# Designing a minibinder against an archaeal DUF192 protein

The target is a DUF192 domain-containing protein from Candidatus Woesearchaeota archaeon.

Target sequence: MLIPIKVNNQIIQAKLCNNILTRALGLLFSYKKSALLVSSKESRLKTSIHTFFMLNSIDVIWLDKDKRIIEIKTLKPFRHHTPKSKAKYILEIPSNTINNITKIDFKINI

Starting binder sequence: MSIKEILAKMLKAQMAEILEDVEEGEEEEDEEDEEKKEPVKGLYNAVKNSDNPSFVLFAFLYLVFVILPQN

Backbone model:
């Protein structure tokens, strides 16, 4: 399912990953796609991200339960990262889609 | 050095980096996340001294796809 996400002043479409299967698959074998991963609870280790089997670099934005940006990192394929602080949401977008990301907003219905 | 041995060394290095990330948290963890730290460390310690490339690969996949993701 695709949902609209406001990033700065732009709207992007992202795959909603809010269950065990979709979170595990994420953007596996995808090319230049975006995803929003939703953790079952605010956590540091559970919001770890990997890029094994991805075909492009991604910008990863970790958000807390209030949708505030807590960490941004660019990951090349075949990398792993655990955020330094607890996150609830993770936005993955292809590298260099939006420069100087400072604001993220979205609504998840159901 | 064989291709299998090269891959195993690369995966060990990745697992060492993952352990470092897991241990570098800036906030107090909840109980469930805190309980994950010991298995991560134990798995890396078992792998770093192993001569078995297949075990290293299996341990890496288990760490990344089973231990760290949410259940």
């Amino acid at each position: 399912m695709l949902i609209p996400i406001k990033v700065n002043n732009q709207i992007i479409q992202a795959k909603l990953c809010n269950n065990i299967l979709t979170r595990a698959l994420g953007l596996l074998f995808s090319y230049k796609k975006s995803a929003l991963l939703v953790s079952s609870k605010e956590s540091r280790l559970k919001t770890s991200i990997h890029t094994f089997f991805m075909l492009n670099s991604i910008d990863v934005i970790w958000l807390d339960k209030d949708k505030r940006i807590i960490e941004i990192k660019t990951l090349k394929p075949f990398r792993h990262h655990t955020p330094k602080s607890k996150a609830k949401y993770i936005l993955e977008i292809p590298s260099n889609t939006i420069n100087n990301i400072t604001k993220i907003d979205f609504k998840i219905n159901i | 050095m064989s291709i299998k041995e090269i891959l195993a060394k690369m995966l060990k290095a990745q697992m060492a980096e993952i352990l470092e990330d897991v241990e570098e948290g800036e906030e107090e963890e909840d109980e469930e996340d805190e309980e994950k730290k010991e298995p991560v460390k134990g798995l890396y310690n078992a792998v770093k001294n192993s001569d078995n490339p297949s075990f290293v690969l299996f341990a890496f996949l288990y760490l990344v796809f089973v231990i760290l993701p949410q259940n």

All structures and binding outcomes here are computational predictions, and none has been measured.

## Trial 1

What happens when the binder takes F to L at position 60?

Result: Predicted binding is improved. In the binder's third helix, either side chain rests against target F52. Binder L61 now reaches F52 too, binder V64 meets target H80, and binder Q14 hydrogen-bonds to the backbone of target F78. The smaller leucine may let its neighbours settle closer. This variant becomes the parent sequence, on which the next trials build.

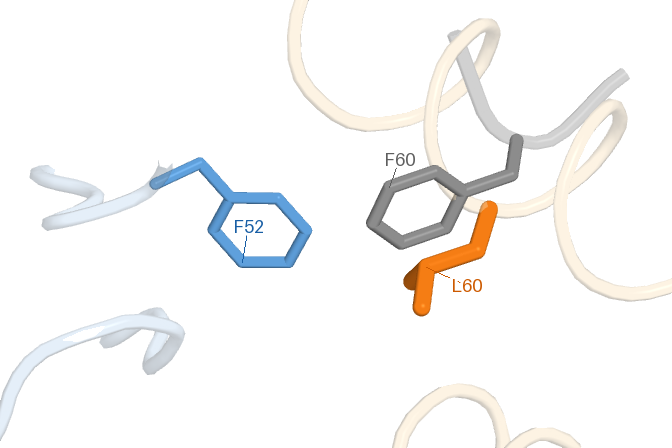
F to L at position 60, with the old side chain gray, the new one orange and target F52 blue. Each close-up shows one of several predicted models, with close polar atoms joined by dashes; the text follows the consensus of the predictions, so the two can differ.

## Trial 2

What about combining I to K at position 18, F to H at 65, L to P at 68 and N to L at 71?

Result: The predicted loss is large, and no reliable pose emerges. In the parent, binder I18 and L68 lean on target H80, binder F65 covers target H50, F52 and F53, and binder N71 makes a backbone hydrogen bond to target R23. Lost hydrophobic packing is plausible, but no single substitution can be blamed.

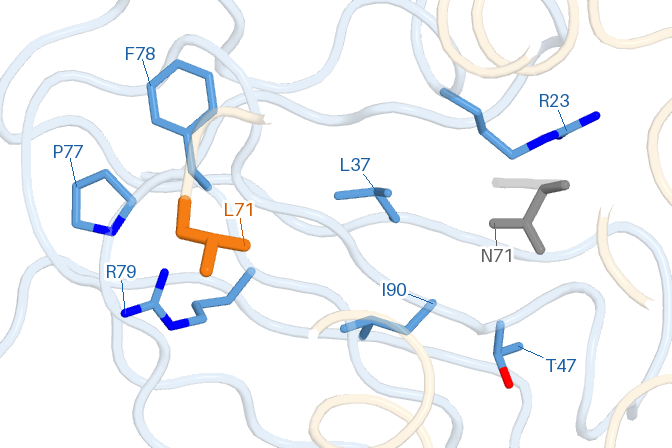
N to L at position 71, overlaid on the parent's pose, with target residues including R23, L37 and F78.

## Trial 3

How does the binder fare with I to F at position 18, L to E at 60, Q to H at 70 and N to F at 71?

Result: The modelled interface deteriorates sharply, leaving the binder's placement uncertain. Putting a charge where binder L60 meets target F52 could be costly, though the other substitutions also alter residues that touch target H80, R23 and K46.

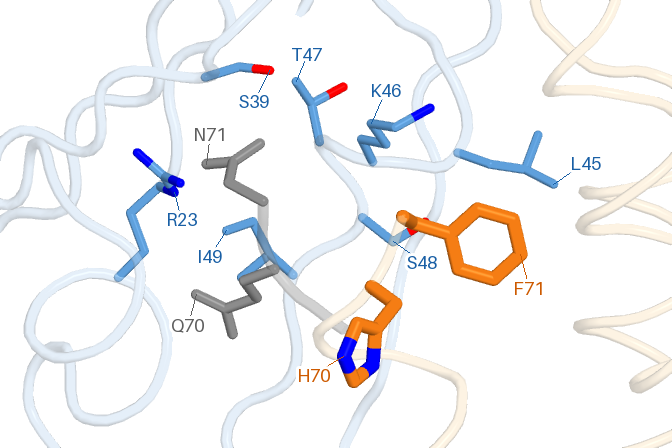
Q to H at position 70 and N to F at 71, overlaid on the parent's pose near target R23, K46 and I49.

## Trial 4

What does Q to E at position 70 do on its own?

Result: It is predicted to be very harmful, with no dependable pose. Binder Q70, in the tail, only grazes target R23 and K46. An acid might seem to suit these basic neighbours, so the contacts do not explain the loss.

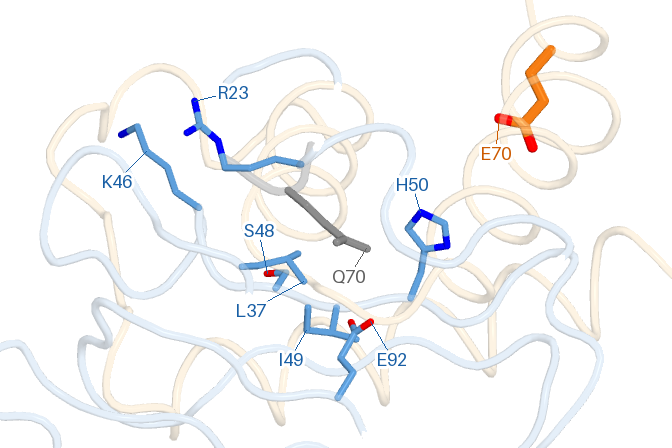
Q to E at position 70, overlaid on the parent's pose near target R23, K46 and E92.

## Trial 5

What follows from D to M at position 33?

Result: Predicted binding is greatly reduced, and the binder cannot be placed reliably. Its D33, in the second helix, hydrogen-bonds to target S43 and the backbone of R44 and L45, and forms a salt bridge with target K46. Methionine probably cannot replace these polar links.

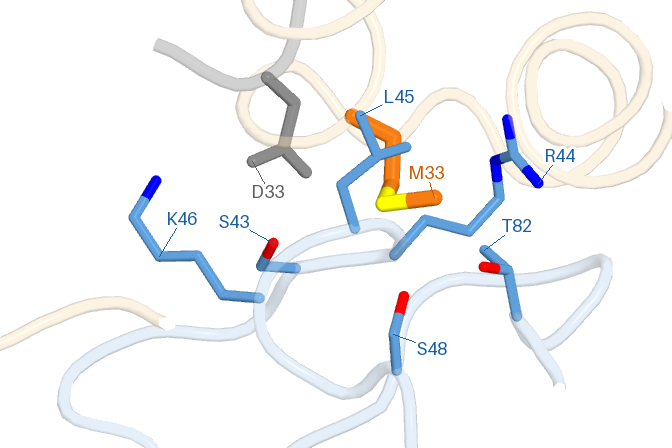
D to M at position 33, overlaid on the parent's pose beside target S43, R44, L45 and K46.

## Trial 6

How does Q to K at position 14, in the first helix, compare?

Result: It is expected to reduce affinity. The hydrogen bond to the backbone of target F78 gives way to packing against that residue, and the lysine sits near target R79, where like charges may repel. Binder D33 also loses its salt bridge to target K46.

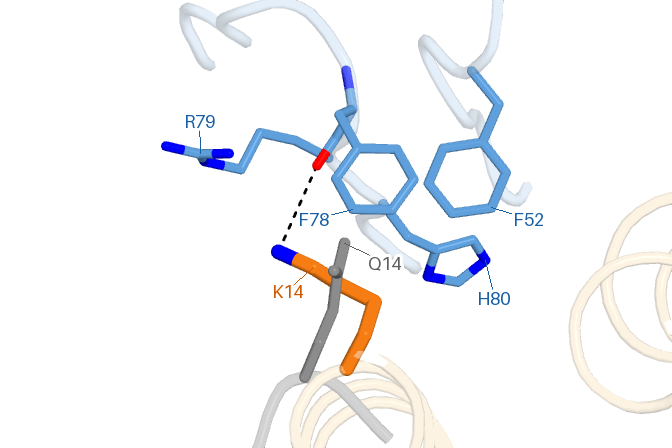
Q to K at position 14, with target F52, F78, R79 and H80.

## Trial 7

Does E to D at position 26 matter?

Result: Predicted binding is essentially unchanged, and the parent sequence stays. Both versions of this binder loop residue lie against target K84 and share a backbone-to-backbone hydrogen bond with it, which may explain why shortening the side chain is tolerated.

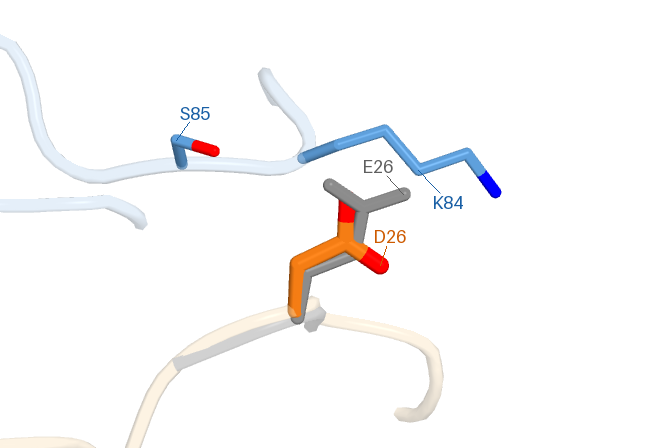
E to D at position 26, with target K84 and S85.

## Trial 8

And the same substitution further along the loop, E to D at position 29?

Result: This is a predicted gain, and it is carried forward. The shorter acid keeps the salt bridge to target R44, with less packing there. Binder L61 gains contact with target F53, while binder E24 loses its salt bridge to target K84. These mixed changes offer no clear cause.

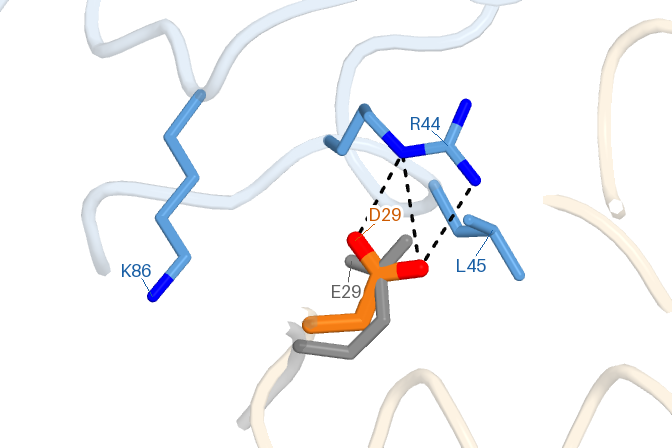
E to D at position 29, with target R44, L45 and K86.

## Trial 9

What comes of I to L at position 18?

Result: Predicted binding falls steeply, and no trustworthy pose remains. Binder I18 sits against target H80. Since leucine is equally large and similarly hydrophobic, isoleucine's branching may be what counts.

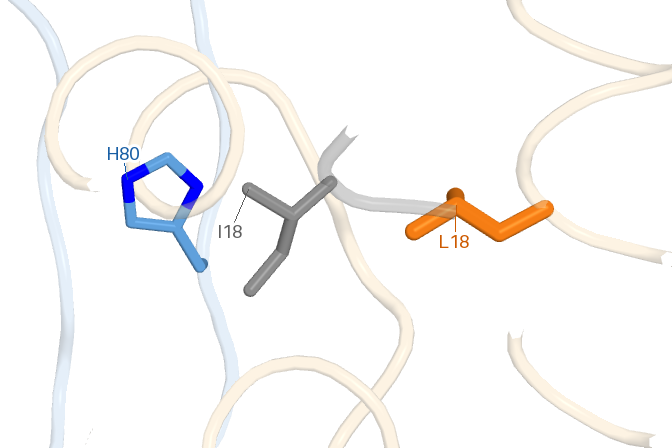
I to L at position 18, overlaid on the parent's pose beside target H80.

## Trial 10

What would you expect from Q to W at position 14?

Result: The modelled interface deteriorates markedly. Tryptophan lies against target R79, but the hydrogen bond to the backbone of target F78 disappears, as does binder L61's contact with target F53. Added bulk apparently does not compensate.

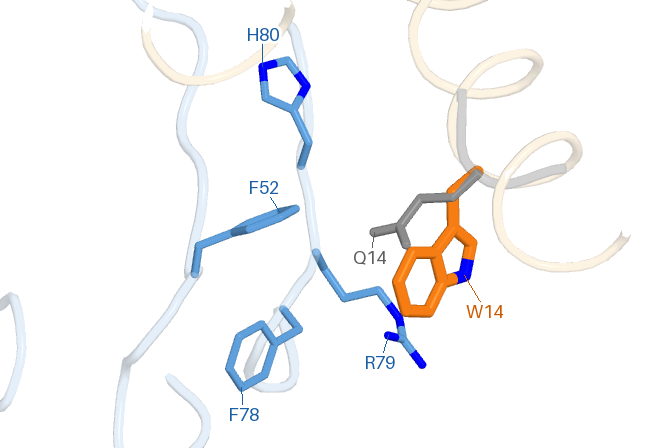
Q to W at position 14, with target F52, F78, R79 and H80.

## Trial 11

How does the binder respond to V to A at position 22?

Result: A large predicted loss follows, with an uncertain pose. Binder V22 touches target L45 and hydrogen-bonds through its backbone to target R44. Alanine has the same backbone, so the missing hydrophobic bulk is the likelier cause.

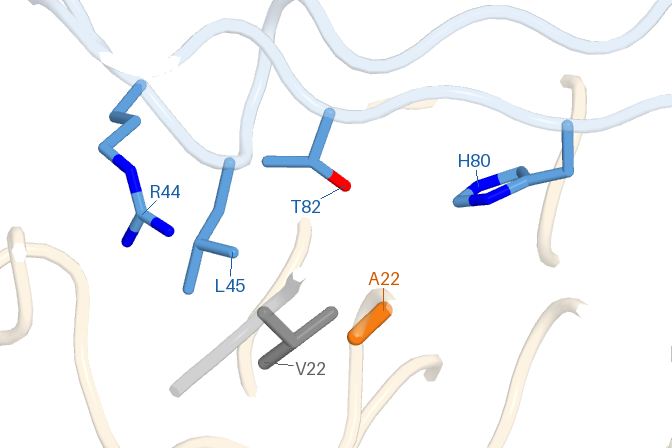
V to A at position 22, with target R44, L45, H80 and T82.

## Trial 12

What about L to A at position 7?

Result: The substitution is predicted to be helpful and joins the parent sequence. Neither residue makes steady contact with the target, so the effect is presumably indirect. In the binder's tail, L68 gains target L45, Q70 trades target R23 for I49, and N71 forms a backbone hydrogen bond with target K46.

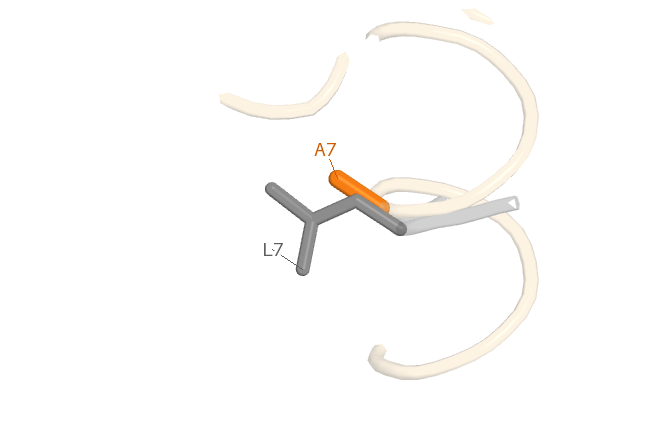
L to A at position 7, with no target residue close enough to draw.

## Trial 13

What does D to H at position 33 bring?

Result: It is expected to reduce affinity greatly, and no reliable pose is found. Like methionine, histidine probably cannot reproduce the compact carboxylate's hydrogen bonds to target S43, R44 and L45.

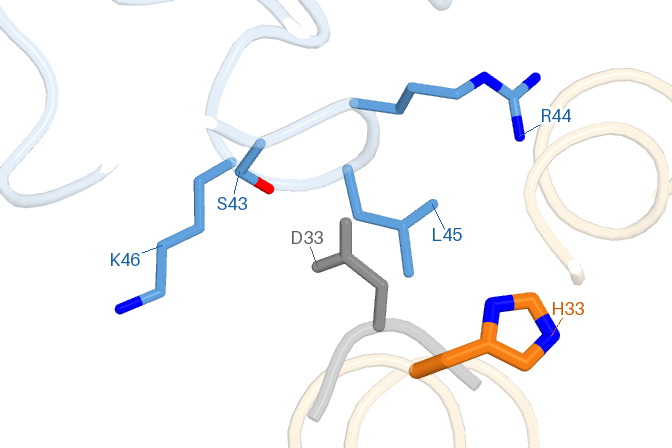
D to H at position 33, with target S43, R44, L45 and K46.

## Trial 14

How does Q to H at position 14 turn out?

Result: Predicted binding is sharply reduced, and the binder's placement is in doubt. Lysine, tryptophan and histidine all trail glutamine, suggesting that its amide has the reach and geometry to suit the backbone of target F78.

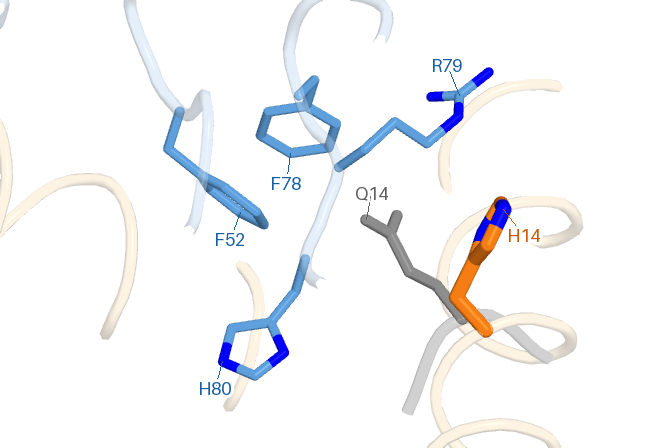
Q to H at position 14, overlaid on the parent's pose near target F78, R79 and H80.

## Trial 15

What is the effect of E to L at position 26?

Result: In this parent it is predicted to be very harmful, leaving no dependable pose. Aspartate is tolerated here, so losing the negative charge near target K84 might matter. However, binder E26 shows only packing and a backbone bond there, so the contacts leave the cause open.

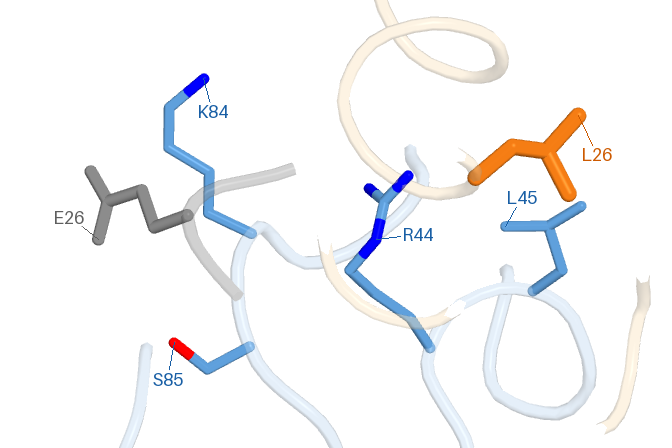
E to L at position 26, overlaid on the parent's pose near target R44, K84 and S85.

## Trial 16

Where does D to Y at position 29 lead?

Result: The modelled interface deteriorates severely. Binder D29 by now has both packing and a salt bridge with target R44, whereas tyrosine finds no lasting partner. The binder's loop also rearranges, with E26 taking over E27's contacts to target S85 and K86. Since both acids pair with R44, charge seems important at position 29.

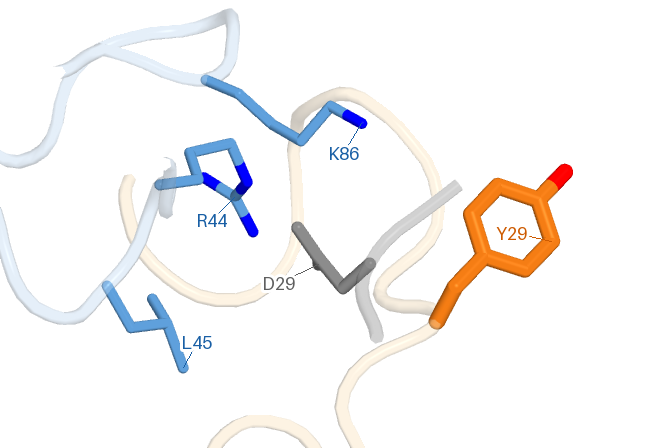
D to Y at position 29, with target R44, L45 and K86.

## Trial 17

And E to I at position 27?

Result: The predicted loss is large, and the pose is unresolved. Binder E27 lies along target S85 and K86 and hydrogen-bonds to the latter's backbone. Isoleucine's side chain cannot make that bond, which may loosen the loop.

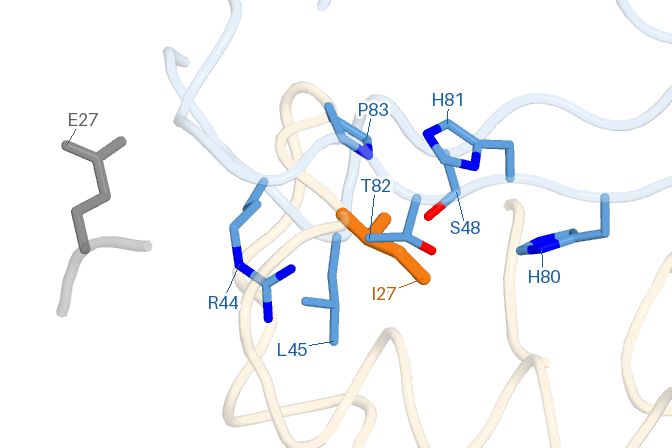
E to I at position 27, overlaid on the parent's pose with target residues including R44, H81 and P83.

## Trial 18

What happens with M to Q at position 1, E to G at 24, E to L at 26 and P to Q at 39 together?

Result: Predicted binding is improved, and all four enter the parent sequence. Binder positions 1 and 39 have no steady target contact, G24 only brushes target R44, and binder L26 keeps the packing and backbone bond with target K84.

Elsewhere, binder K37 meets target L45, and the backbones of binder L68 and P69 hydrogen-bond to target H80 and H50, respectively. Binder V64, Q70 and N71 give up their respective contacts with target H80, I49 and K46. Leucine at 26 is a large predicted loss alone, so its companions evidently change the context, perhaps through backbone freedom from adding glycine or removing proline. None can be credited individually.

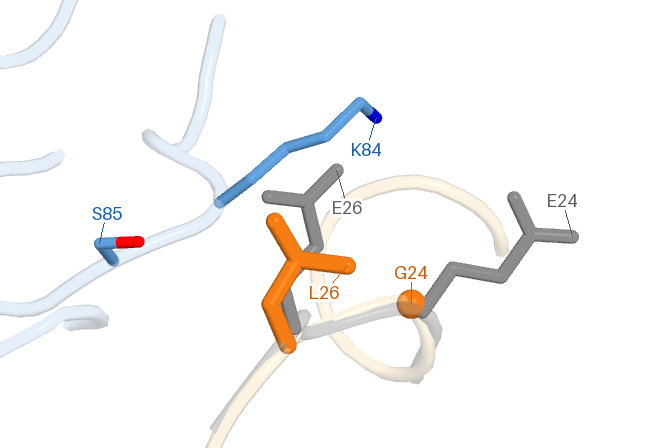
E to L at position 26 and E to G at 24, with target K84 and S85.

## Trial 19

What about G to W at position 25, L to S at 68, Q to L at 70 and N to S at 71?

Result: The set is expected to reduce affinity strongly, and it yields no reliable pose. In the parent, binder G25 merely skims target R44 and K84, while binder L68 rests on target L45 and H80. Binder Q70 hydrogen-bonds to target R23, K46 and H50, and binder N71 to the backbone of target R23, L27, L28 and H50. Disrupting this network is a likely cause, though the substitutions cannot be separated.

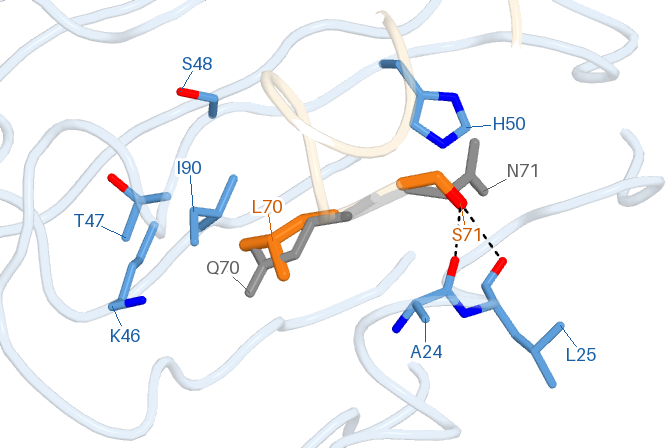
N to S at position 71 and Q to L at 70, with target residues including L25, K46 and H50.

## What this target wants from a binder

The best design comes from trial 18, with predicted binding greatly improved over the start. It carries that trial's four substitutions, plus F to L at position 60, E to D at 29 and L to A at 7.

Final binder sequence: QSIKEIAAKMLKAQMAEILEDVEGGLEEDDEEDEEKKEQVKGLYNAVKNSDNPSFVLFALLYLVFVILPQN

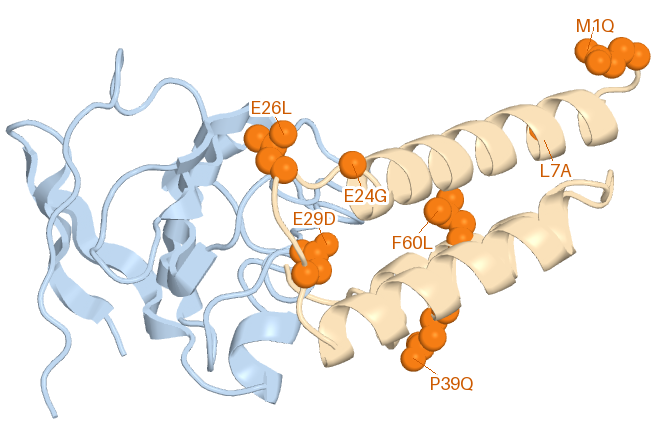
The final complex, with the target pale blue, the binder pale orange and side chains that differ from the start as orange spheres.

The predictions favor closely fitted hydrophobic side chains. Binder L60, L61, V64 and F65 cover the target's H50, F52 and F53 patch, with leucine preferred to phenylalanine at 60. Binder I18 suits target H80, and binder V22 suits target L45. Even conservative substitutions at those two positions bring large predicted losses.

They also favor acids facing the target's basic loops: binder D29 at target R44, binder D30 at target K41, and binder E32 at target K41 and K46. Exposed target backbone appears to call for specific polar partners, namely the carboxylates of binder E27 and D33 and the amides of binder Q14, Q70 and N71, although N71 is never varied alone.

The predictions argue against replacing these polar groups with bulky or hydrophobic ones, placing a positive charge beside target R79, or putting glutamate at binder position 70. They leave room for changes away from the interface, as at position 7, and position 26 shows that a substitution's predicted effect can depend on the rest of the sequence.